A phenylalanine on a loop of the target, ringed by side chains from the binder, is the landmark of this site. The target is a DUF1905 domain-containing protein from Agreia bicolorata, and the binder is a nanobody. Every structure and binding effect here is predicted by computer, not measured.

The target sequence: MKPVIFDAQLYSLPSTNAWVFVSLPLDASDEIRERTSVPRPGFGSVYVTATIGSTTWTTSIFPESGGGPYVLPVKKTVRSAEGIAVGDTATVTVEIDLSRY

The starting nanobody: QVQLQESGGGLVQAGGSLRLSCAASGRVSDIEIMGWYRQAPGKERELVATINPLETAKYADSVRGRFTIARDNAKNTVYLQMNSLNPEDTAVYYCNAKIHPGSSIYRESYWGQGTQVTVSS

Backbone model:
């Protein structure tokens, strides 16, 4: 799968104030969901390599209930390194090795 | 490295309730999935409940509707509210955290020491 490159606003959920997320585009999420449909542990999560600015890290994206976009947690170390916070818009690159699925 | 501390276990009558807690310390910012497992004497450790960063929960069929998992990400703590307990729930309950440890693409599991839950008839 080609890298997914998108702009997204950083947000938190009221119940998960310590977590910060970005949402992937829905069309990319639909493709990822279709191509990773094999049943597996881990809430249907997909391992990814993510990049924001100059920071690249490995993590997971998680599907929302009801078939919405995948969400990517943006951990504090990444936010500190890139100087970004809730409410900011970042350019995000997500890479997936689909051969793992 | 993550350390997990369980509390809240004990002896309870059938039909009763208990609330387990598990506090995480160490590399807590890397924790993605937390959960509870249990092991009864002579049985394998089995999943009870897990919860992801979006607070989506999964339950074993045997506890669905009776148990509720919740997490407090600000305190790095996961809870298990256990209602309508029966003797088949008697087990050692283990807290588990799954993390991404940096350069590895795969999650690693960390376990607590366990807390005994005993349900008398």
């Amino acid at each position: 799968m080609k890298p997914v490159i998108f702009d997204a606003q950083l947000y938190s959920l009221p119940s998960t104030n310590a977590w910060v997320f970005v949402s992937l585009p829905l069309d990319a999420s639909d493709e990822i969901r279709e191509r990773t449909s094999v049943p597996r542990p881990g809430f249907g999560s997909v391992y990814v390599t993510a990049t924001i600015g100059s920071t690249t890290w490995t993590t997971s994206i998680f599907p929302e209930s009801g078939g919405g976009p995948y969400v990517l947690p943006v951990k504090k170390t990444v936010r500190s390194a890139e100087g970004i916070a809730v409410g900011d818009t970042a350019t995000v690159t997500v890479e997936i090795d689909l051969s793992r699925y | 490295q993550v350390q997990l501390q369980e509390s809240g276990g004990g002896l309870v009558q059938a039909g009763g309730s208990l609330r387990l807690s598990c506090a995480a310390s160490g590399r807590v910012s890397d924790i993605e999935i937390m959960g509870w497992y249990r092991q009864a004497p002579g049985k394998e450790r089995e999943l009870v409940a897990t919860i992801n960063p979006l607070e989506t929960a999964k339950y074993a069929d045997s506890v669905r509707g009776r148990f509720t998992i919740a997490r407090d990400n600000a305190k790095n703590t996961v809870y298990l509210q256990m209602n309508s307990l029966n003797p088949e729930d008697t087990a050692v309950y283990y807290c588990n955290a799954k993390i991404h440890p940096g350069s590895s693409i795969y999650r690693e599991s960390y376990w607590g020491q366990g807390t005994q839950v005993t349900v008398s008839s």

That phenylalanine is the target's F43. Numbering runs sequentially along each chain, with no antibody scheme. Substitutions are always in the binder, and each round starts from the working design, the best so far.

## Round 1: position 52

We begin in CDR2 with N to I at position 52, where asparagine rests against the target's F43 and F62. The sequence containing it is predicted to bind far more loosely, and no reliable pose emerges. Despite the aromatic neighbours, a branched hydrophobic group may fit poorly here.

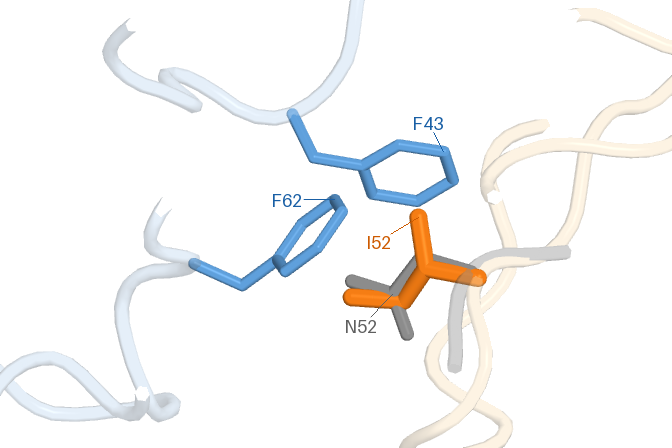
N to I at position 52 beside F43 and F62, with the old side chain gray, the new one orange and target residues blue. These views use one predicted model apiece and draw its polar contacts as dashes; the text follows the consensus of the predictions, so the two can differ.

## Round 2: positions 52 and 106

Next, N to W at position 52 comes with Y to V at position 106, whose CDR3 tyrosine touches the target's Y47 and hydrogen-bonds to its R100. With these, the predicted hold loosens sharply. The pose is uncertain, and either crowding at 52 or losing the tyrosine could be responsible.

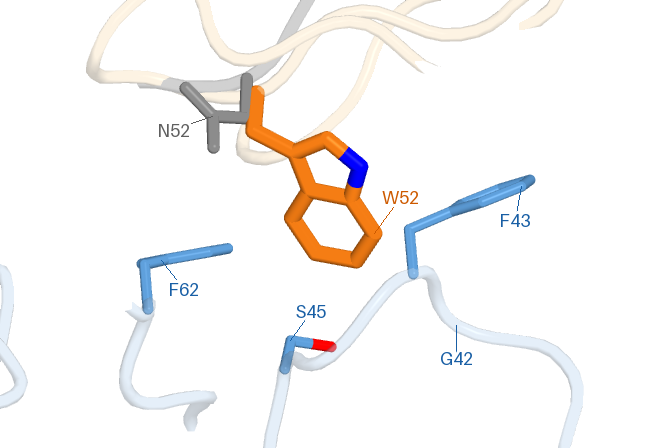
N to W at position 52, with target G42, F43, S45 and F62.

## Round 3: positions 32 and 55

We try E to N at position 32 and E to Y at position 55. The first glutamate, in CDR1, hydrogen-bonds to target T59 and S60 and touches F62; the second, in CDR2, meets S15 and T16. Introducing both is expected to lower binding. No dependable pose results, though asparagine may be too short to keep E32's bonds.

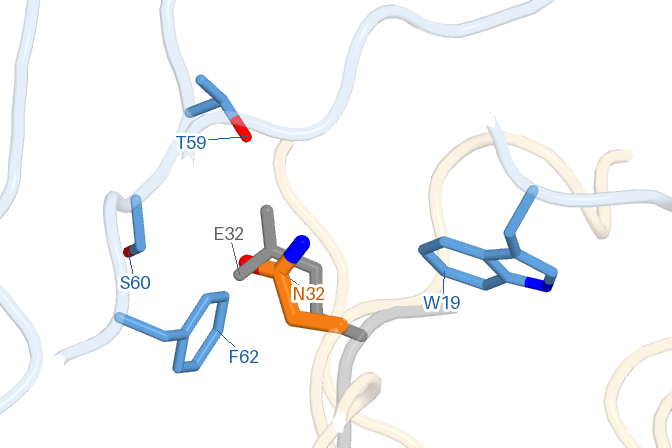
E to N at position 32, with target W19, T59, S60 and F62.

## Round 4: position 29

Now S to D at position 29, where a CDR1 serine only grazes the target's K75. Checked in silico, it looks like an upgrade, and we keep it. Aspartate lies against target K75 and K76, hydrogen-bonding to the backbone of K76 and T77 and to the T77 side chain. A negative charge probably suits this lysine-rich start of a helix.

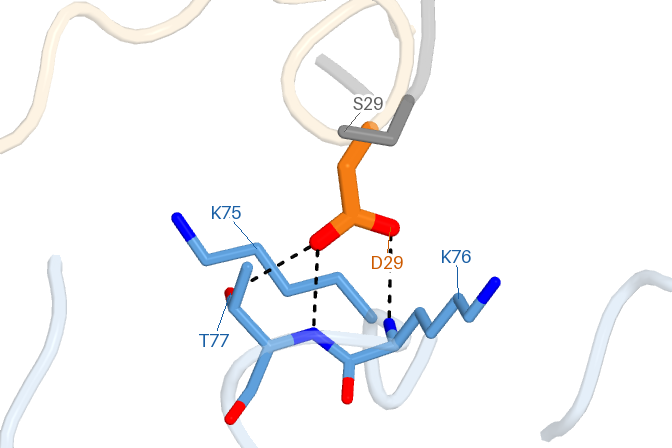
S to D at position 29, with target K75, K76 and T77.

## Round 5: positions 55 and 105

Here are E to G at position 55 and I to L at position 105. The glutamate touches target T16; the CDR3 isoleucine sits against target Y47, T58 and R100. The sequence containing both is predicted to bind more tightly and becomes the working design. Both new residues make only faint contact, while binder L54 gains target F62 and binder H100 bonds to S60. Other bonds disappear, so the loops may simply settle better overall.

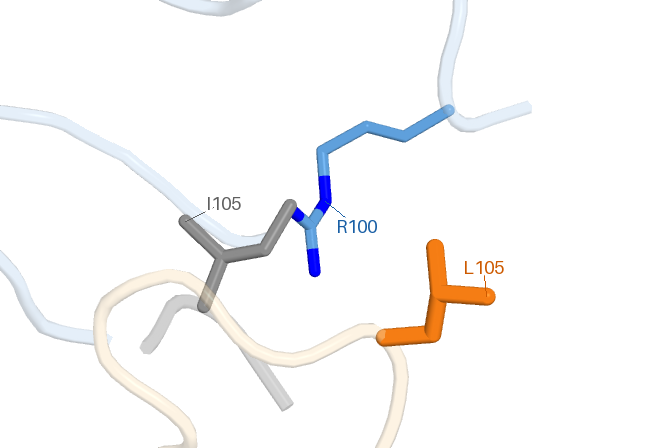
I to L at position 105 near target R100, with the old binder laid onto the new pose.

## Round 6: positions 30, 50 and 51

We combine D to Y at position 30, T to I at position 50 and I to V at position 51. D30 forms a salt bridge with target K75, T50 touches F43, and I51 skims it. With these, the modelled hold loosens greatly. Tyrosine lies against target W19, P73 and K75, while the other two contacts persist. The lost salt bridge is a likely cause, though not isolated.

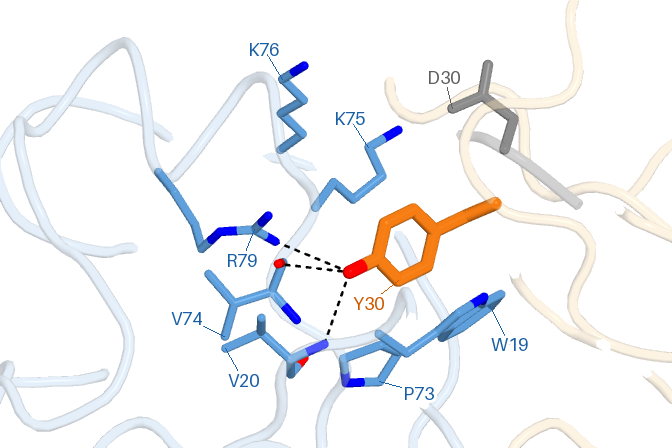
D to Y at position 30, with target W19, P73, K75 and nearby residues.

## Round 7: position 56

Consider T to R at position 56, a CDR2 threonine against the target's F43. Introducing it should leave predicted binding about the same, and we pass it over. Arginine also leans on F43, suggesting room for a longer side chain.

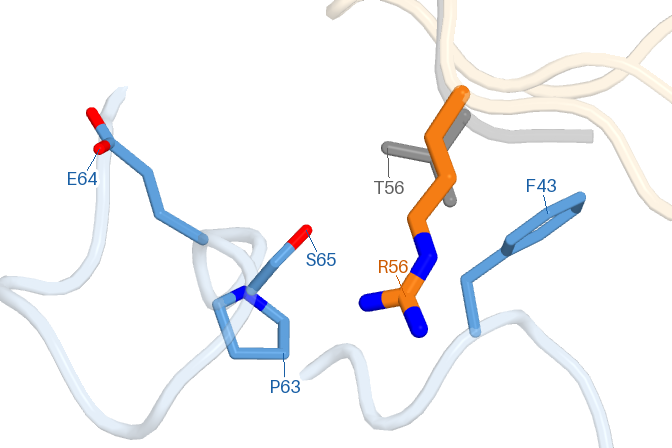
T to R at position 56, with target F43, P63, E64 and S65.

## Round 8: position 51

Then I to L at position 51, which hardly reaches the target's F43. In silico it looks like a wash, so isoleucine stays. Leucine is equally distant, as we might expect for a similar residue at the interface's margin.

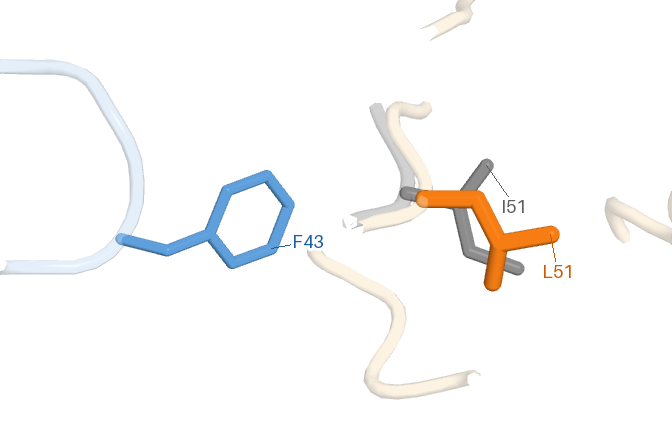
I to L at position 51, with target F43.

## Round 9: positions 104 and 107

In CDR3, we make S to T at position 104 and R to S at position 107. The backbone of S104 bonds to target R100; R107 hydrogen-bonds to target S45 and S60 and lies against Y47. The sequence containing both is predicted to bind more loosely. Threonine finds no lasting contact, and serine only brushes Y47, probably lacking arginine's reach.

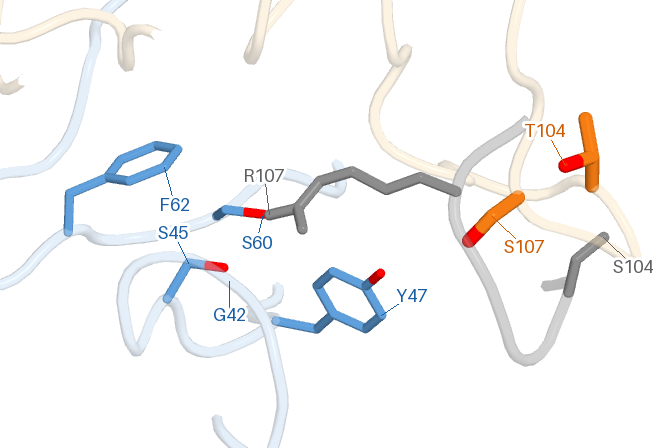
S to T at position 104 and R to S at position 107, with target G42, S45, Y47, S60 and F62.

## Round 10: positions 56, 103 and 104

T to R at position 56 returns, alongside S to G at position 103 and S to K at position 104. T56 touches target F43, S103 has no stable partner, and S104's backbone bonds to target R100. With these, the computed hold tightens, and all carry forward. Arginine keeps F43, both new CDR3 residues make backbone hydrogen bonds to target T58, and binder L105 settles against Y47 and T58. Since arginine alone changes little, the rearranged CDR3 is the likelier explanation.

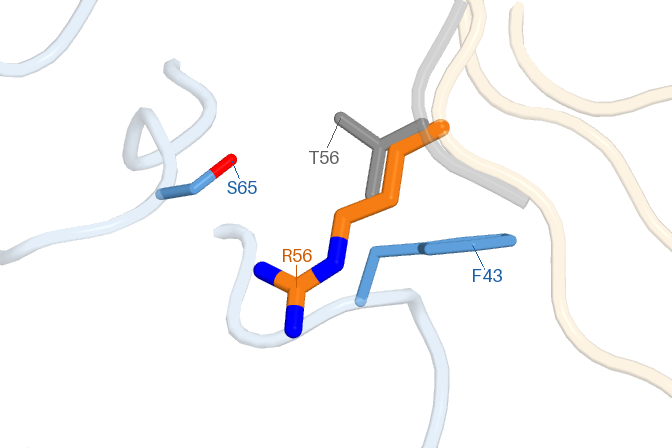
T to R at position 56, with target F43 and S65.

## Round 11: positions 105 and 107

We pair L to Q at position 105 with R to S at position 107. Leucine contacts target Y47, V48 and T58, with a backbone bond to R100; arginine engages target S45, S60 and Y47. Introducing both is predicted to lower binding steeply. Glutamine scarcely meets the target, and serine bonds only to Y47. Lost hydrophobic packing and lost reach may both contribute.

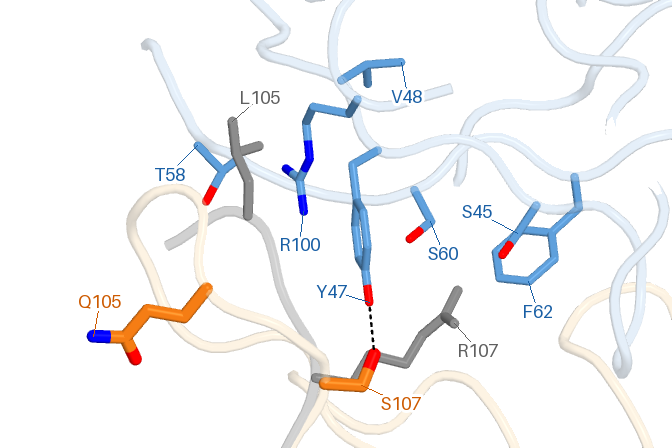
L to Q at position 105 and R to S at position 107, with target S45, Y47, T58, S60, R100 and their neighbours.

## Round 12: positions 54 and 103

Next come L to Q at position 54, a CDR2 leucine against target F21 and V71, and G to N at position 103, whose backbone bonds to target T58. Checked in silico, this looks like a major downgrade. Without a trustworthy pose, we can only suspect polarity on a hydrophobic patch, or a strained CDR3 turn.

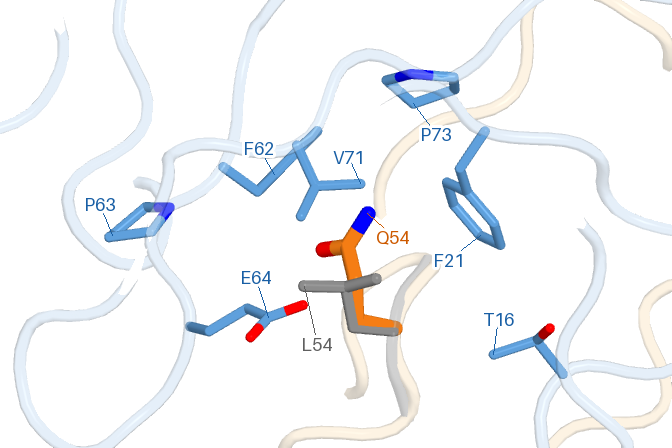
L to Q at position 54 near target F21 and V71, with the variant laid onto the earlier design's pose.

## Round 13: positions 57 and 102

Now A to T at position 57 and G to D at position 102, which lightly touch target F43 and T58 respectively. The sequence containing both is predicted to bind more tightly, and we adopt it. Those contacts stay faint, but aspartate approaches target K75, and the binder's framework N73 gains a backbone bond to target N17. Charge attraction may help, though neither substitution is tested alone.

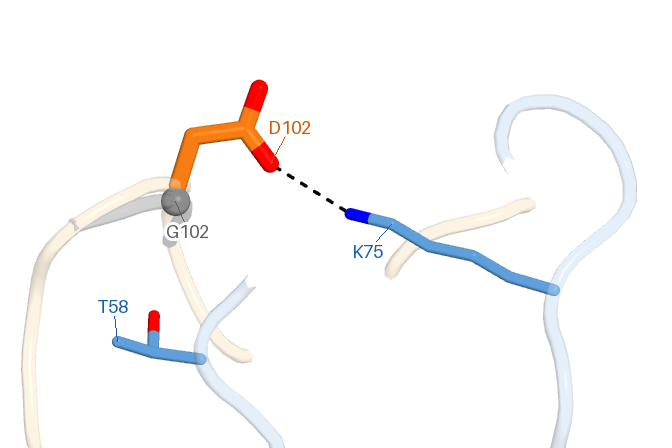
G to D at position 102, with target T58 and K75.

## Round 14: positions 31 and 102

We try I to T at position 31, which grazes target W19, and D to H at position 102, near target T58 and K75. With these, the predicted hold loosens. Threonine still grazes W19, while histidine has no steady partner. That fits a benefit from negative charge near K75, without proving it.

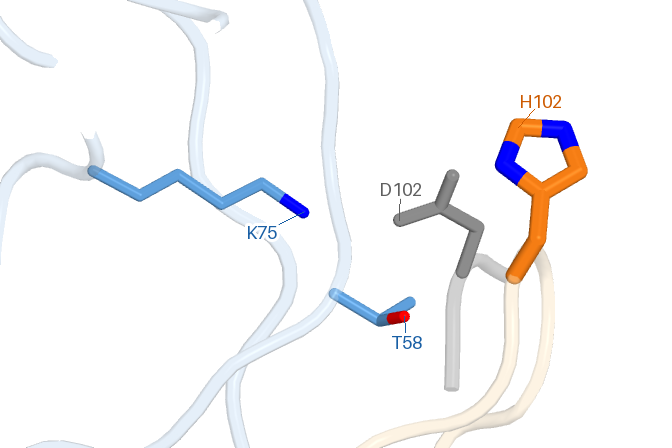
D to H at position 102, with target T58 and K75.

## Round 15: positions 53 and 54

Take P to G at position 53 and L to R at position 54. Proline rests on target W19 and F62, leucine on F21 and V71. Introducing both is expected to lower binding drastically. No convincing pose appears; plausibly, a floppier, charged CDR2 tip suits this hydrophobic surface poorly.

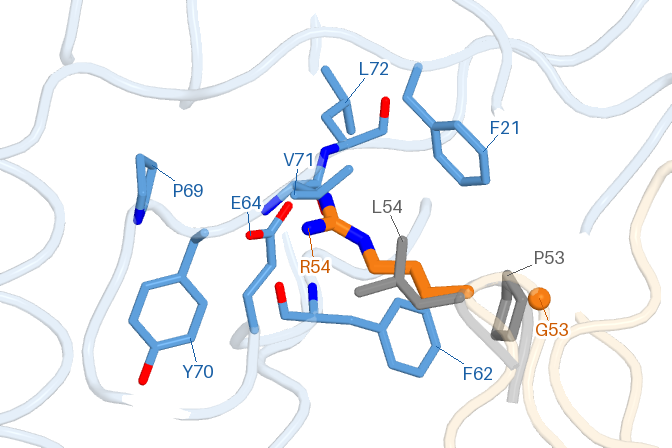
P to G at position 53 and L to R at position 54 near target F21, F62 and V71, with the variant laid onto the earlier design's pose.

## Round 16: position 103

Here is G to I at position 103, where the backbone bonds to target T58. In silico it looks like a large downgrade. That bond survives, although binder H100 trades its bond to target S60 for one to T59's backbone. The contacts explain little; the turn may need glycine's flexibility.

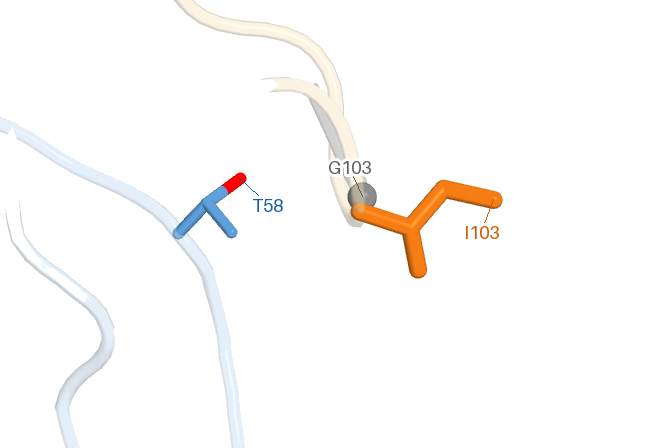
G to I at position 103, with target T58.

## Round 17: positions 29, 52 and 107

We combine D to E at position 29, N to D at position 52 and R to A at position 107. These residues meet target K75 to T77, the F43 and F62 pair, and S45, S60 and Y47, respectively. The sequence containing them is predicted to bind far more loosely. Glutamate keeps the helix hydrogen bonds and aspartate still touches both rings, but alanine loses arginine's bonds. That loss, or a charge beside the rings, may be the cost.

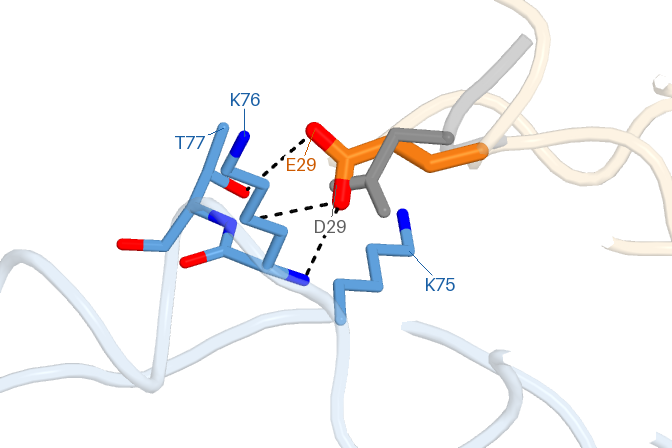
D to E at position 29, with target K75, K76 and T77.

## What the target wants

The best design comes from round 13, with a confidently modelled interface and far better predicted binding than the start. It carries the new residues D29, G55, R56, T57, D102, G103, K104 and L105.

Its sequence: QVQLQESGGGLVQAGGSLRLSCAASGRVDDIEIMGWYRQAPGKERELVATINPLGRTKYADSVRGRFTIARDNAKNTVYLQMNSLNPEDTAVYYCNAKIHPDGKLYRESYWGQGTQVTVSS

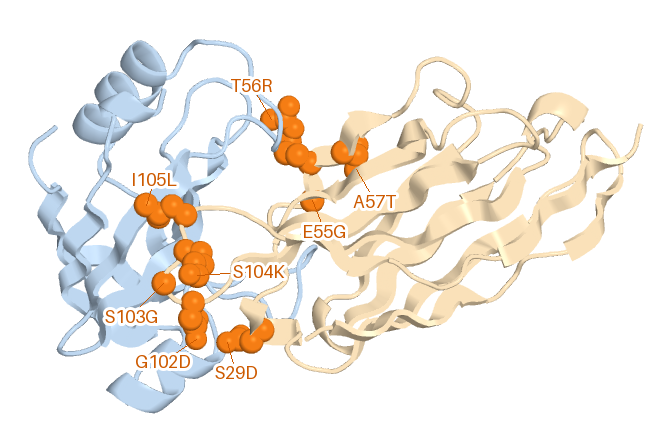
The final complex, with the target pale blue, the binder pale orange and side chains that differ from the start as orange spheres.

The predictions favor acidic binder residues near the target's K75 to T77: aspartate at 29 most clearly, at 30, and tentatively at 102. Against the target's aromatic surface, they favor keeping I33, a small, neutral N52, and hydrophobic P53 and L54. Along the target's Y47 and T58 to S60, they favor hydrogen bonds from binder E32, H100 and the long R107, hydrophobic packing from L105, and a flexible G103 whose backbone meets T58.

Positions 51 and 56 tolerate the replacements tried. The predictions argue against bulky hydrophobic groups at 52 or 103 and, less certainly because those substitutions come with others, against polar groups at 54 or 105 and short side chains at 107.